# Shaping a nanobody against a DUF1579 protein

Our target is a bacterial DUF1579 domain-containing protein: MQTEQQKEHAWLMKLCGDWTSKGEMAGEPGKPAETWESTERVSPVGDIWVQCEGRTEMKDGTIGTTVMTLGYDPATKEFVGNFIASMMTHMWIYEGALDAAEKVLTLNTEGPDFGKPGTYAKYKDVIEIIDDDHRTLTSWMHTDDGNWNQIMRADYSRKK

Our starting binder is this nanobody, numbered sequentially along its chain: DVQLVESGGGLVQPGGSLRLSCAASGFTAASYGLGWFRQAPGKEREFIGAIIAIDFLAFYAVSVKGRFTISRDNSKNTLYLQMNSLRPEDTAVYYCAAISMSRSPEYRNKAYWGQGTLVTVSS

Modelled complex:
Amino acid sequence: MQTEQQKEHAWLMKLCGDWTSKGEMAGEPGKPAETWESTERVSPVGDIWVQCEGRTEMKDGTIGTTVMTLGYDPATKEFVGNFIASMMTHMWIYEGALDAAEKVLTLNTEGPDFGKPGTYAKYKDVIEIIDDDHRTLTSWMHTDDGNWNQIMRADYSRKK
Amino acid sequence: DVQLVESGGGLVQPGGSLRLSCAASGFTAASYGLGWFRQAPGKEREFIGAIIAIDFLAFYAVSVKGRFTISRDNSKNTLYLQMNSLRPEDTAVYYCAAISMSRSPEYRNKAYWGQGTLVTVSS
């Protein structure tokens, strides 16, 4: 039995293709931000999932690889997915929603709270489509004061 | 099995610099985030910063941002804290920690701590 594609699945398909990215992490005040460059290939799995395979040369010369898998569950009306990386054993599990303008996908997740060892904190990853050839990924951590602190930003450009 | 040993503490004047080391053993780096904490006399332990993906993702507390840098040497399995522009309020016992990144209930509350190294900032 074939699964009927929803508009949310079609939205995810816009991510398919080959990309280069420039990542940036907020640096120390008064110092340049730390930056890195990556490639990412986004492939469909059927017409209802995407798999985003990232590759980055790490500072020590080794190759870091990442996989983000994204889908949409029509029964719950939530985007779903996960993120894994070759340098960590923690799997990040996503539940998310697309904004009304259909440009910004917010993926909620949780993971270790490094300020409170033994507990978890709320995190989110935000994908914004700028145009057919440009998108961003930002990562955020929720803090005790009720604010969200951005911990990473990556700017993606489609390869031609 | 997991062991963390801090070193490099001492007396330093305000405005000075100091580098702390944390020798780590008995665990796989990919399974743990590594971080620095401090505890001043009469105060609760305070988060300083952490690194999780071998110099890829570092987090810092606002109080030390711009002055402290965390780094890791994988060949020596050693975590470092470079402290610059030190102030008297930075006086504390400094601890490194290995913090489980597991989602498993058995491991998600586990953190391993070093014994600490004293830093005194005083003229």
């Amino acid at each position: 039995m074939q699964t009927e594609q929803q508009k949310e699945h079609a939205w995810l398909m816009k991510l398919c293709g080959d990309w280069t990215s420039k990542g940036e992490m907020a640096g120390e005040p008064g110092k340049p931000a730390e930056t890195w460059e990556s490639t990412e290939r986004v492939s469909p799995v059927g017409d209802i999932w995407v798999q985003c395979e990232g590759r980055t040369e790490m500072k020590d010369g080794t190759i870091g690889t990442t996989v983000m898998t994204l889908g949409y569950d029509p029964a719950t009306k939530e985007f779903v997915g996960n993120f894994i990386a070759s340098m960590m054993t923690h799997m990040w599990i996503y539940e998310g929603a697309l904004d009304a303008a259909e440009k910004v996908l917010t993926l909620n997740t949780e993971g270790p709270d490094f300020g409170k060892p033994g507990t978890y904190a709320k995190y989110k990853d935000v994908i914004e489509i700028i145009d057919d050839d440009h998108r961003t990924l930002t990562s955020w951590m929720h803090t005790d004061d009720g604010n969200w602190n951005q911990i990473m930003r990556a700017d993606y450009s489609r390869k031609k | 099995d997991v062991q963390l040993v801090e070193s490099g503490g001492g007396l330093v004047q305000p405005g000075g610099s100091l580098r702390l080391s944390c020798a780590a053993s008995g665990f796989t780096a990919a399974s743990y985030g590594l971080g620095w904490f401090r505890q001043a006399p009469g105060k609760e332990r305070e988060f300083i910063g952490a690194i999780i993906a071998i110099d890829f993702l570092a987090f810092y507390a606002v109080s030390v941002k711009g002055r402290f840098t965390i780094s890791r040497d994988n060949s020596k399995n050693t975590l470092y804290l470079q402290m610059n522009s030190l102030r008297p309020e930075d006086t504390a016992v400094y601890y490194c920690a290995a913090i489980s990144m597991s989602r498993s209930p058995e491991y998600r509350n586990k953190a391993y701590w070093g014994q600490g190294t004293l830093v005194t900032v005083s003229s």

Every structure and every shift in binding I describe is computed, not measured.

## 1. S31->F

Benchmarked against the starting design, our first baseline, the S31->F variant ranks about equally for predicted binding. In CDR1, serine only grazes target T89, whereas phenylalanine rests against it and adds a hydrogen bond through its backbone. Other contacts come and go, with binder A30 losing its own bond to T89, so perhaps gains and losses cancel. We keep serine.

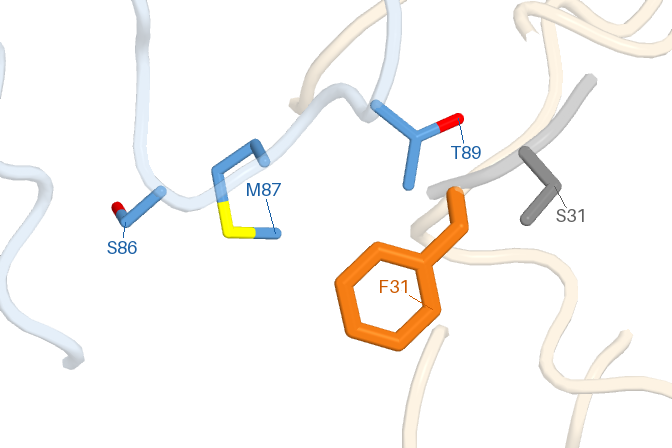
S31->F beside target S86, M87 and T89, with the old side chain in gray, the new one in orange and target residues in blue. In every panel, a dashed line is a polar contact in that particular model; a bond that most other predictions lack is treated as absent in the text.

## 2. N109->P

Once N109->P is introduced, the predicted interaction between binder and target weakens. This CDR3 asparagine lies against G118 in a target loop. Proline may distort the binder's backbone, but the variant has no reliable pose to check that against. Asparagine stays.

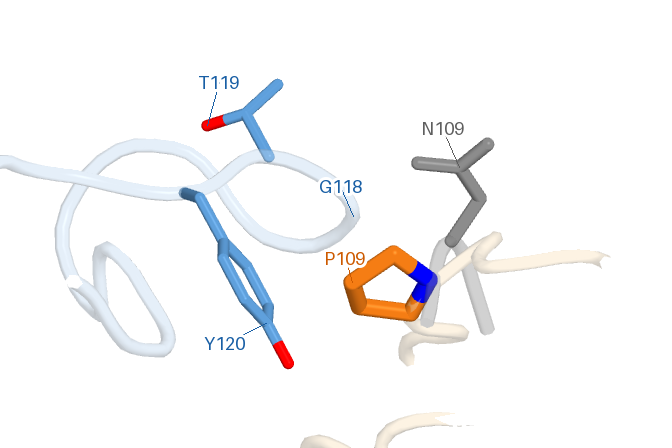
N109->P, laid onto the earlier design's pose, near target G118, T119 and Y120.

## 3. A50->M

Grafting A50->M onto the baseline loosens its modelled grip on the target. The small CDR2 alanine sits against target F114. We cannot place methionine with confidence, but I suspect there is too little room for it beside that ring. We keep alanine.

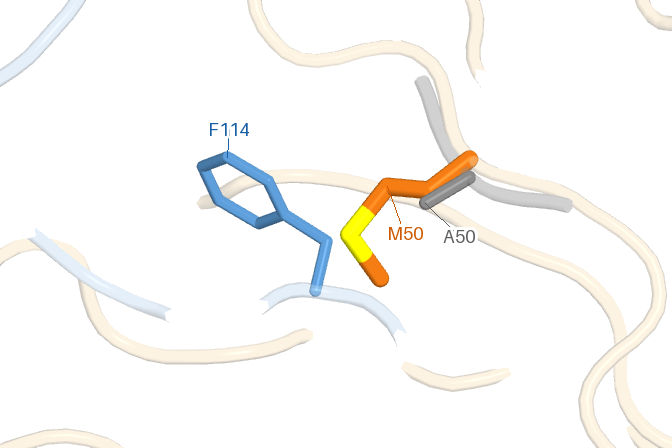
A50->M beside target F114.

## 4. R103->K

The way I see it, R103->K is roughly a non-event for predicted binding. In CDR3, arginine leans on target H90 and forms a salt bridge with target E110. Lysine is also long and positive, which may be enough, although its contacts are uncertain. The baseline keeps arginine.

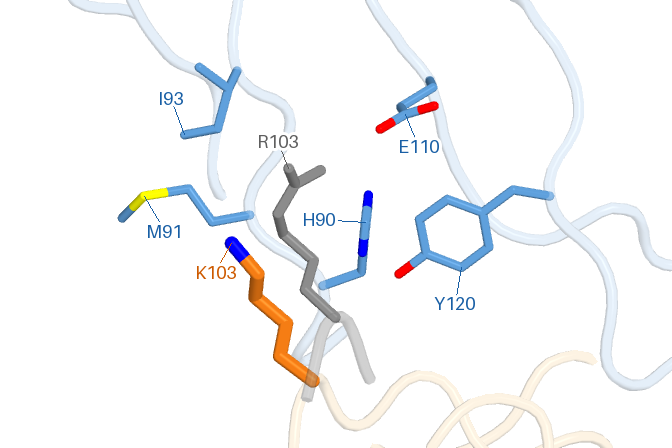
R103->K among target H90, M91, I93, E110 and Y120.

## 5. F59->Y and N109->H

Carrying F59->Y and N109->H, the binder is predicted to bind worse than the baseline. Its CDR2 F59 touches target F114, M141 and I151, while its N109 meets target G118. An added hydroxyl might suit that greasy patch poorly, or histidine might crowd the loop. Without a trustworthy pose or either change tested alone, I cannot assign blame. Neither goes forward.

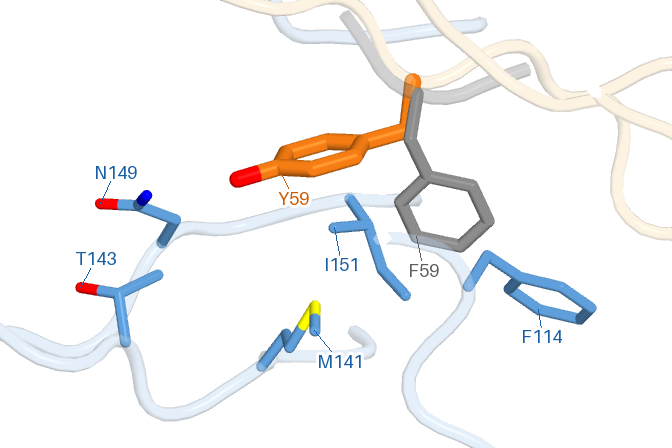
F59->Y near target F114, M141 and I151.

## 6. A50->P and R108->V

Set against the baseline, the variant with A50->P and R108->V ranks lower for predicted binding. Binder A50 contacts target F114, while R108, in CDR3, only brushes target Y120. Proline could strain the backbone, and valine gives up reach and charge, but the new arrangement is uncertain and either could be responsible. We drop both.

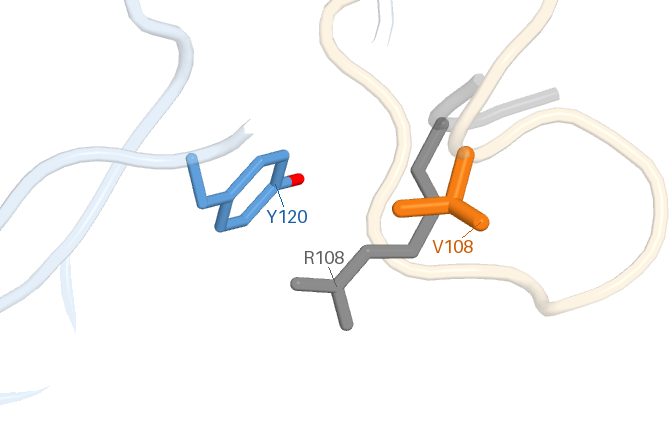
R108->V beside target Y120.

## 7. G33->E

Once G33->E is in place, the computed interaction weakens. This CDR1 glycine makes only glancing contact with target F114. No dependable pose emerges for glutamate; my inference is that a larger, charged residue is unwelcome beside that hydrophobic ring. Glycine stays.

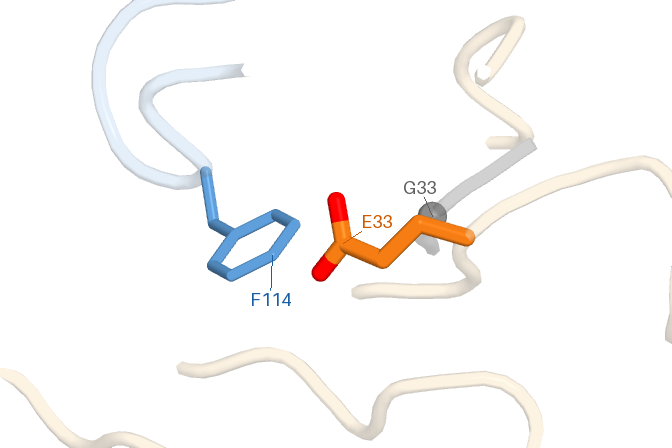
G33->E next to target F114.

## 8. F59->E

Grafting F59->E onto the baseline loosens its predicted grip. Remember that this phenylalanine lies against target F114, M141 and I151, all nonpolar. Where glutamate settles is unclear, but trading a ring for a charge plausibly sacrifices hydrophobic packing. We keep phenylalanine.

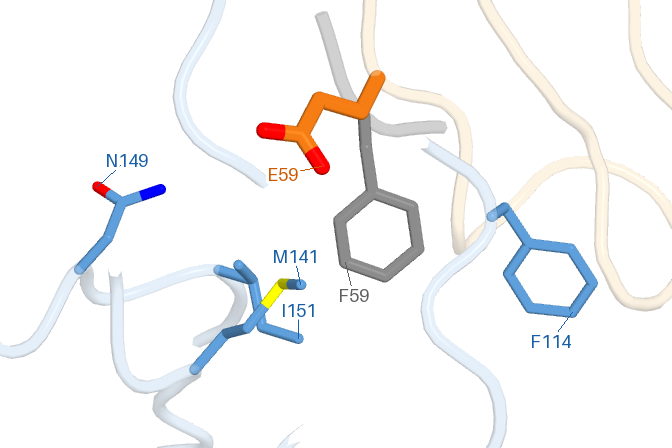
F59->E with target F114, M141, N149 and I151.

## 9. R103->Y

As I read the prediction, R103->Y is a loss for binding. Tyrosine cannot reproduce arginine's salt bridge to target E110, and its own contacts are unresolved. Since lysine is tolerated, I infer that positive charge, flexibility or both matter here. Arginine remains.

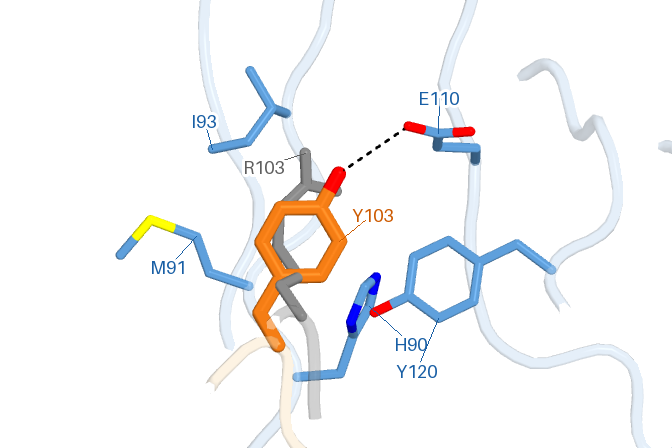
R103->Y among target H90, M91, I93, E110 and Y120.

## 10. A30->R

Carrying A30->R, the binder is expected to bind better than the baseline. The CDR1 alanine already touches target M87 and M88 and makes a backbone-to-backbone hydrogen bond with target T89. Arginine preserves all that and adds hydrogen bonding to T89 and the backbone of target S86.

Why might that suit this loop? Arginine's long stem can lie along methionines while its polar tip reaches a backbone oxygen. Elsewhere, binder N74 gains a hydrogen bond to target D60, and binder F59 loses touch with target M141. This becomes our baseline.

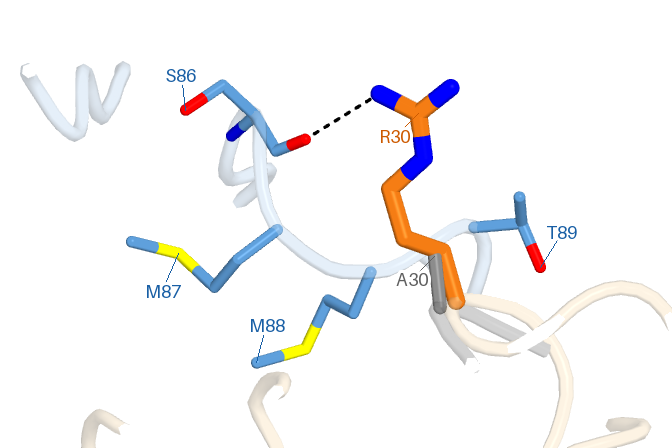
A30->R alongside target S86, M87, M88 and T89.

## 11. A111->V

Benchmarked against that new baseline, the A111->V variant ranks higher for predicted binding. In CDR3, alanine scarcely reaches target P117, whereas valine settles against its ring. A little more hydrophobic bulk seems to fill a gap, and the gain comes despite losing the bond between binder N74 and target D60. We carry V111 forward with R30.

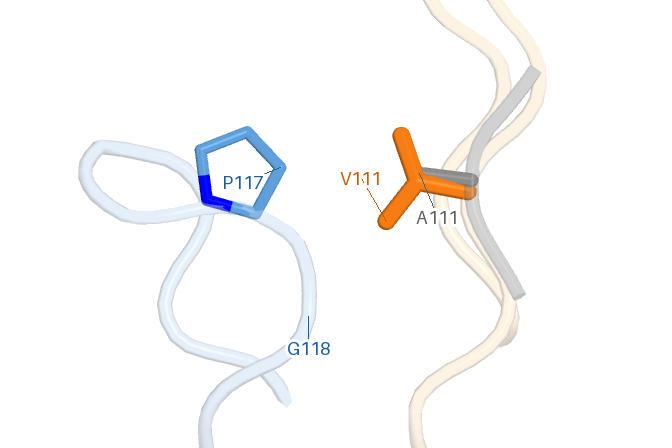
A111->V beside target P117 and G118.

## 12. I52->L

Once I52->L is introduced, the modelled interaction persists essentially unaltered. Both side chains at this CDR2 position rest on target F114, which suggests that branching matters little when size and hydrophobicity are preserved. We stay with isoleucine.

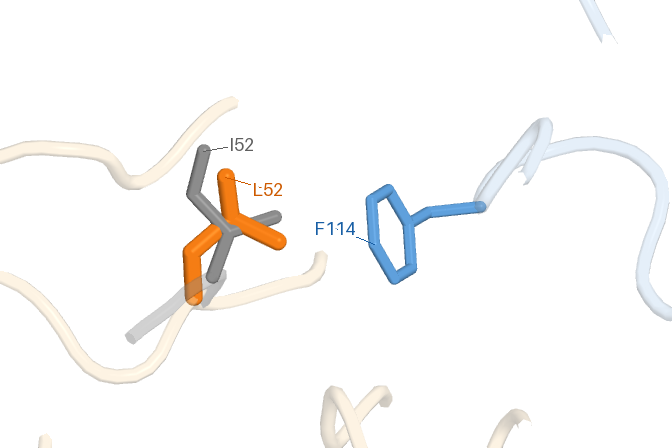
I52->L next to target F114.

## 13. I52->P and I99->R

Grafting I52->P and I99->R onto the baseline greatly loosens its predicted grip. Both isoleucines contact target F114, and I99, in CDR3, also meets target P117. The variant cannot be positioned reliably. Proline may bend CDR2, and arginine may push a charge into a nonpolar site, but we cannot separate their effects. Neither is kept.

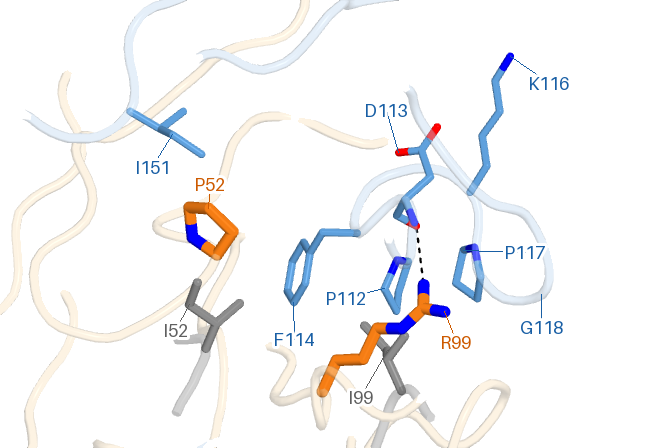
I52->P and I99->R near target residues including P112, F114, P117 and I151.

## 14. I99->Y

The way I see it, I99->Y is a loss for predicted binding. Yet tyrosine retains isoleucine's contacts with target F114 and P117, and even adds a hydrogen bond to the F114 backbone. Those local contacts do not explain the result. Binder L57 does lose contact with target M152, so the bulkier ring may shift the wider fit. Isoleucine stays.

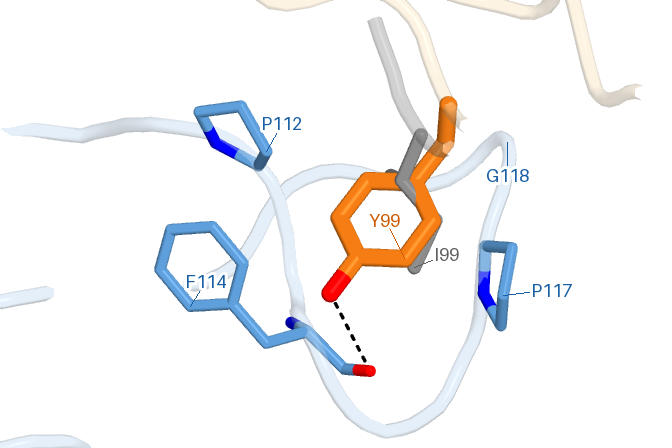
I99->Y with target P112, F114, P117 and G118.

## 15. R103->P

Carrying R103->P, the binder is computed to bind worse than the baseline. In the current pose, arginine lies across target H90, M91 and I93 and hydrogen-bonds to the M91 backbone. Proline retains only the H90 contact. Taken with lysine and tyrosine, this points toward a preference for a long, flexible, positive side chain. We keep arginine.

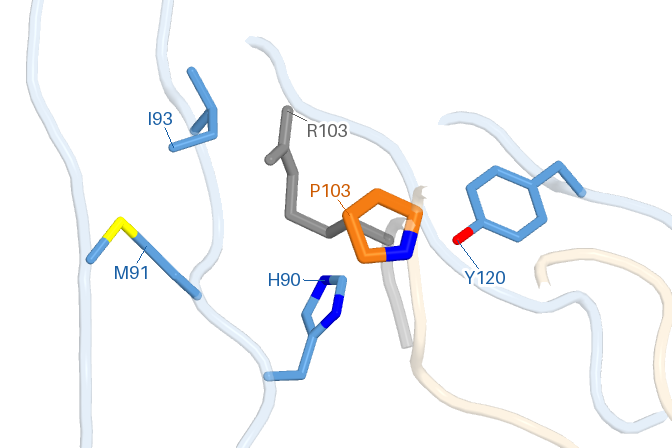
R103->P near target H90, M91, I93 and Y120.

## 16. I54->L and L57->I

Compared with the baseline, the variant with I54->L and L57->I ranks higher for predicted binding. In CDR2, position 54 touches target M87 before and after, while position 57 keeps target M25 but gives up M152. Meanwhile, binder F56 picks up target T56, and binder Y60 picks up target E28. Altered branching may let the loop sit more comfortably, though neither change can take the credit alone. Both are kept.

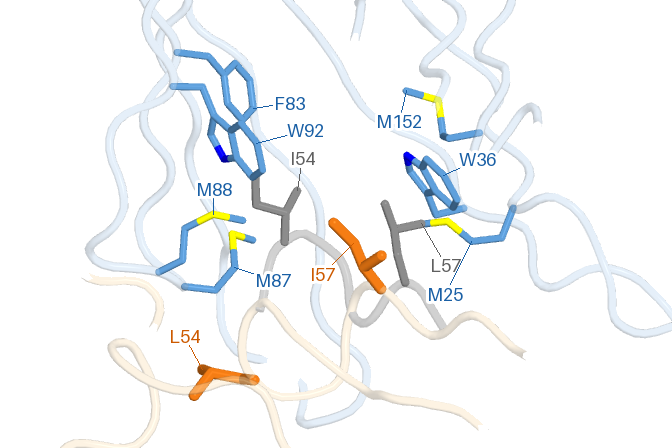
I54->L and L57->I among target residues including M25, W36, M87 and M152.

## What this target wants

The best design combines A30->R, I54->L, L57->I and A111->V. It ranks far above the start for predicted binding, and its modelled interface carries moderate confidence.

Here is its sequence: DVQLVESGGGLVQPGGSLRLSCAASGFTARSYGLGWFRQAPGKEREFIGAIIALDFIAFYAVSVKGRFTISRDNSKNTLYLQMNSLRPEDTAVYYCAAISMSRSPEYRNKVYWGQGTLVTVSS

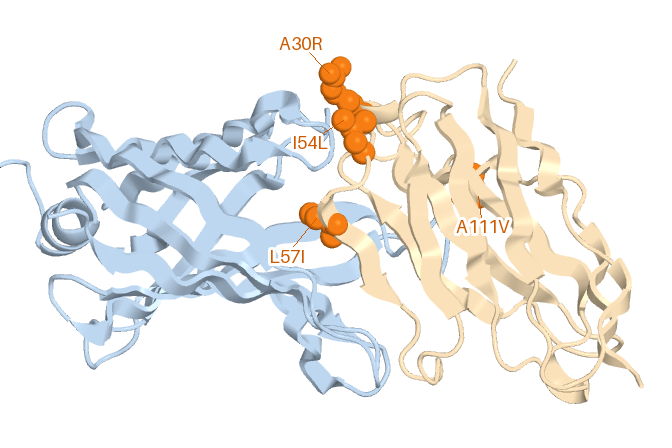
The final complex, with the target in pale blue, the binder in pale orange and side chains that differ from the start as orange spheres.

So what should you take home? The predictions favor a hydrophobic cradle around target F114 and P117. Binder F47, A50, I52, F59, I99 and M101 surround the former, while binder F37, I99, V111 and W113 meet the latter. Size appears to matter: keep binder positions 33 and 50 small, 52 and 99 aliphatic and 59 a nonpolar ring, with valine preferred over alanine at 111.

Along target S86 to I93, the predictions favor long side chains that combine packing with hydrogen bonds to the backbone: arginine at binder positions 30 and 103, with lysine tolerated at 103. In CDR2, they favor L54 and I57 together, against target M87 and M25.

They argue against negative charge at binder positions 33 and 59, extra bulk at 50, tyrosine at 99 or 103, and proline at 103 or 109.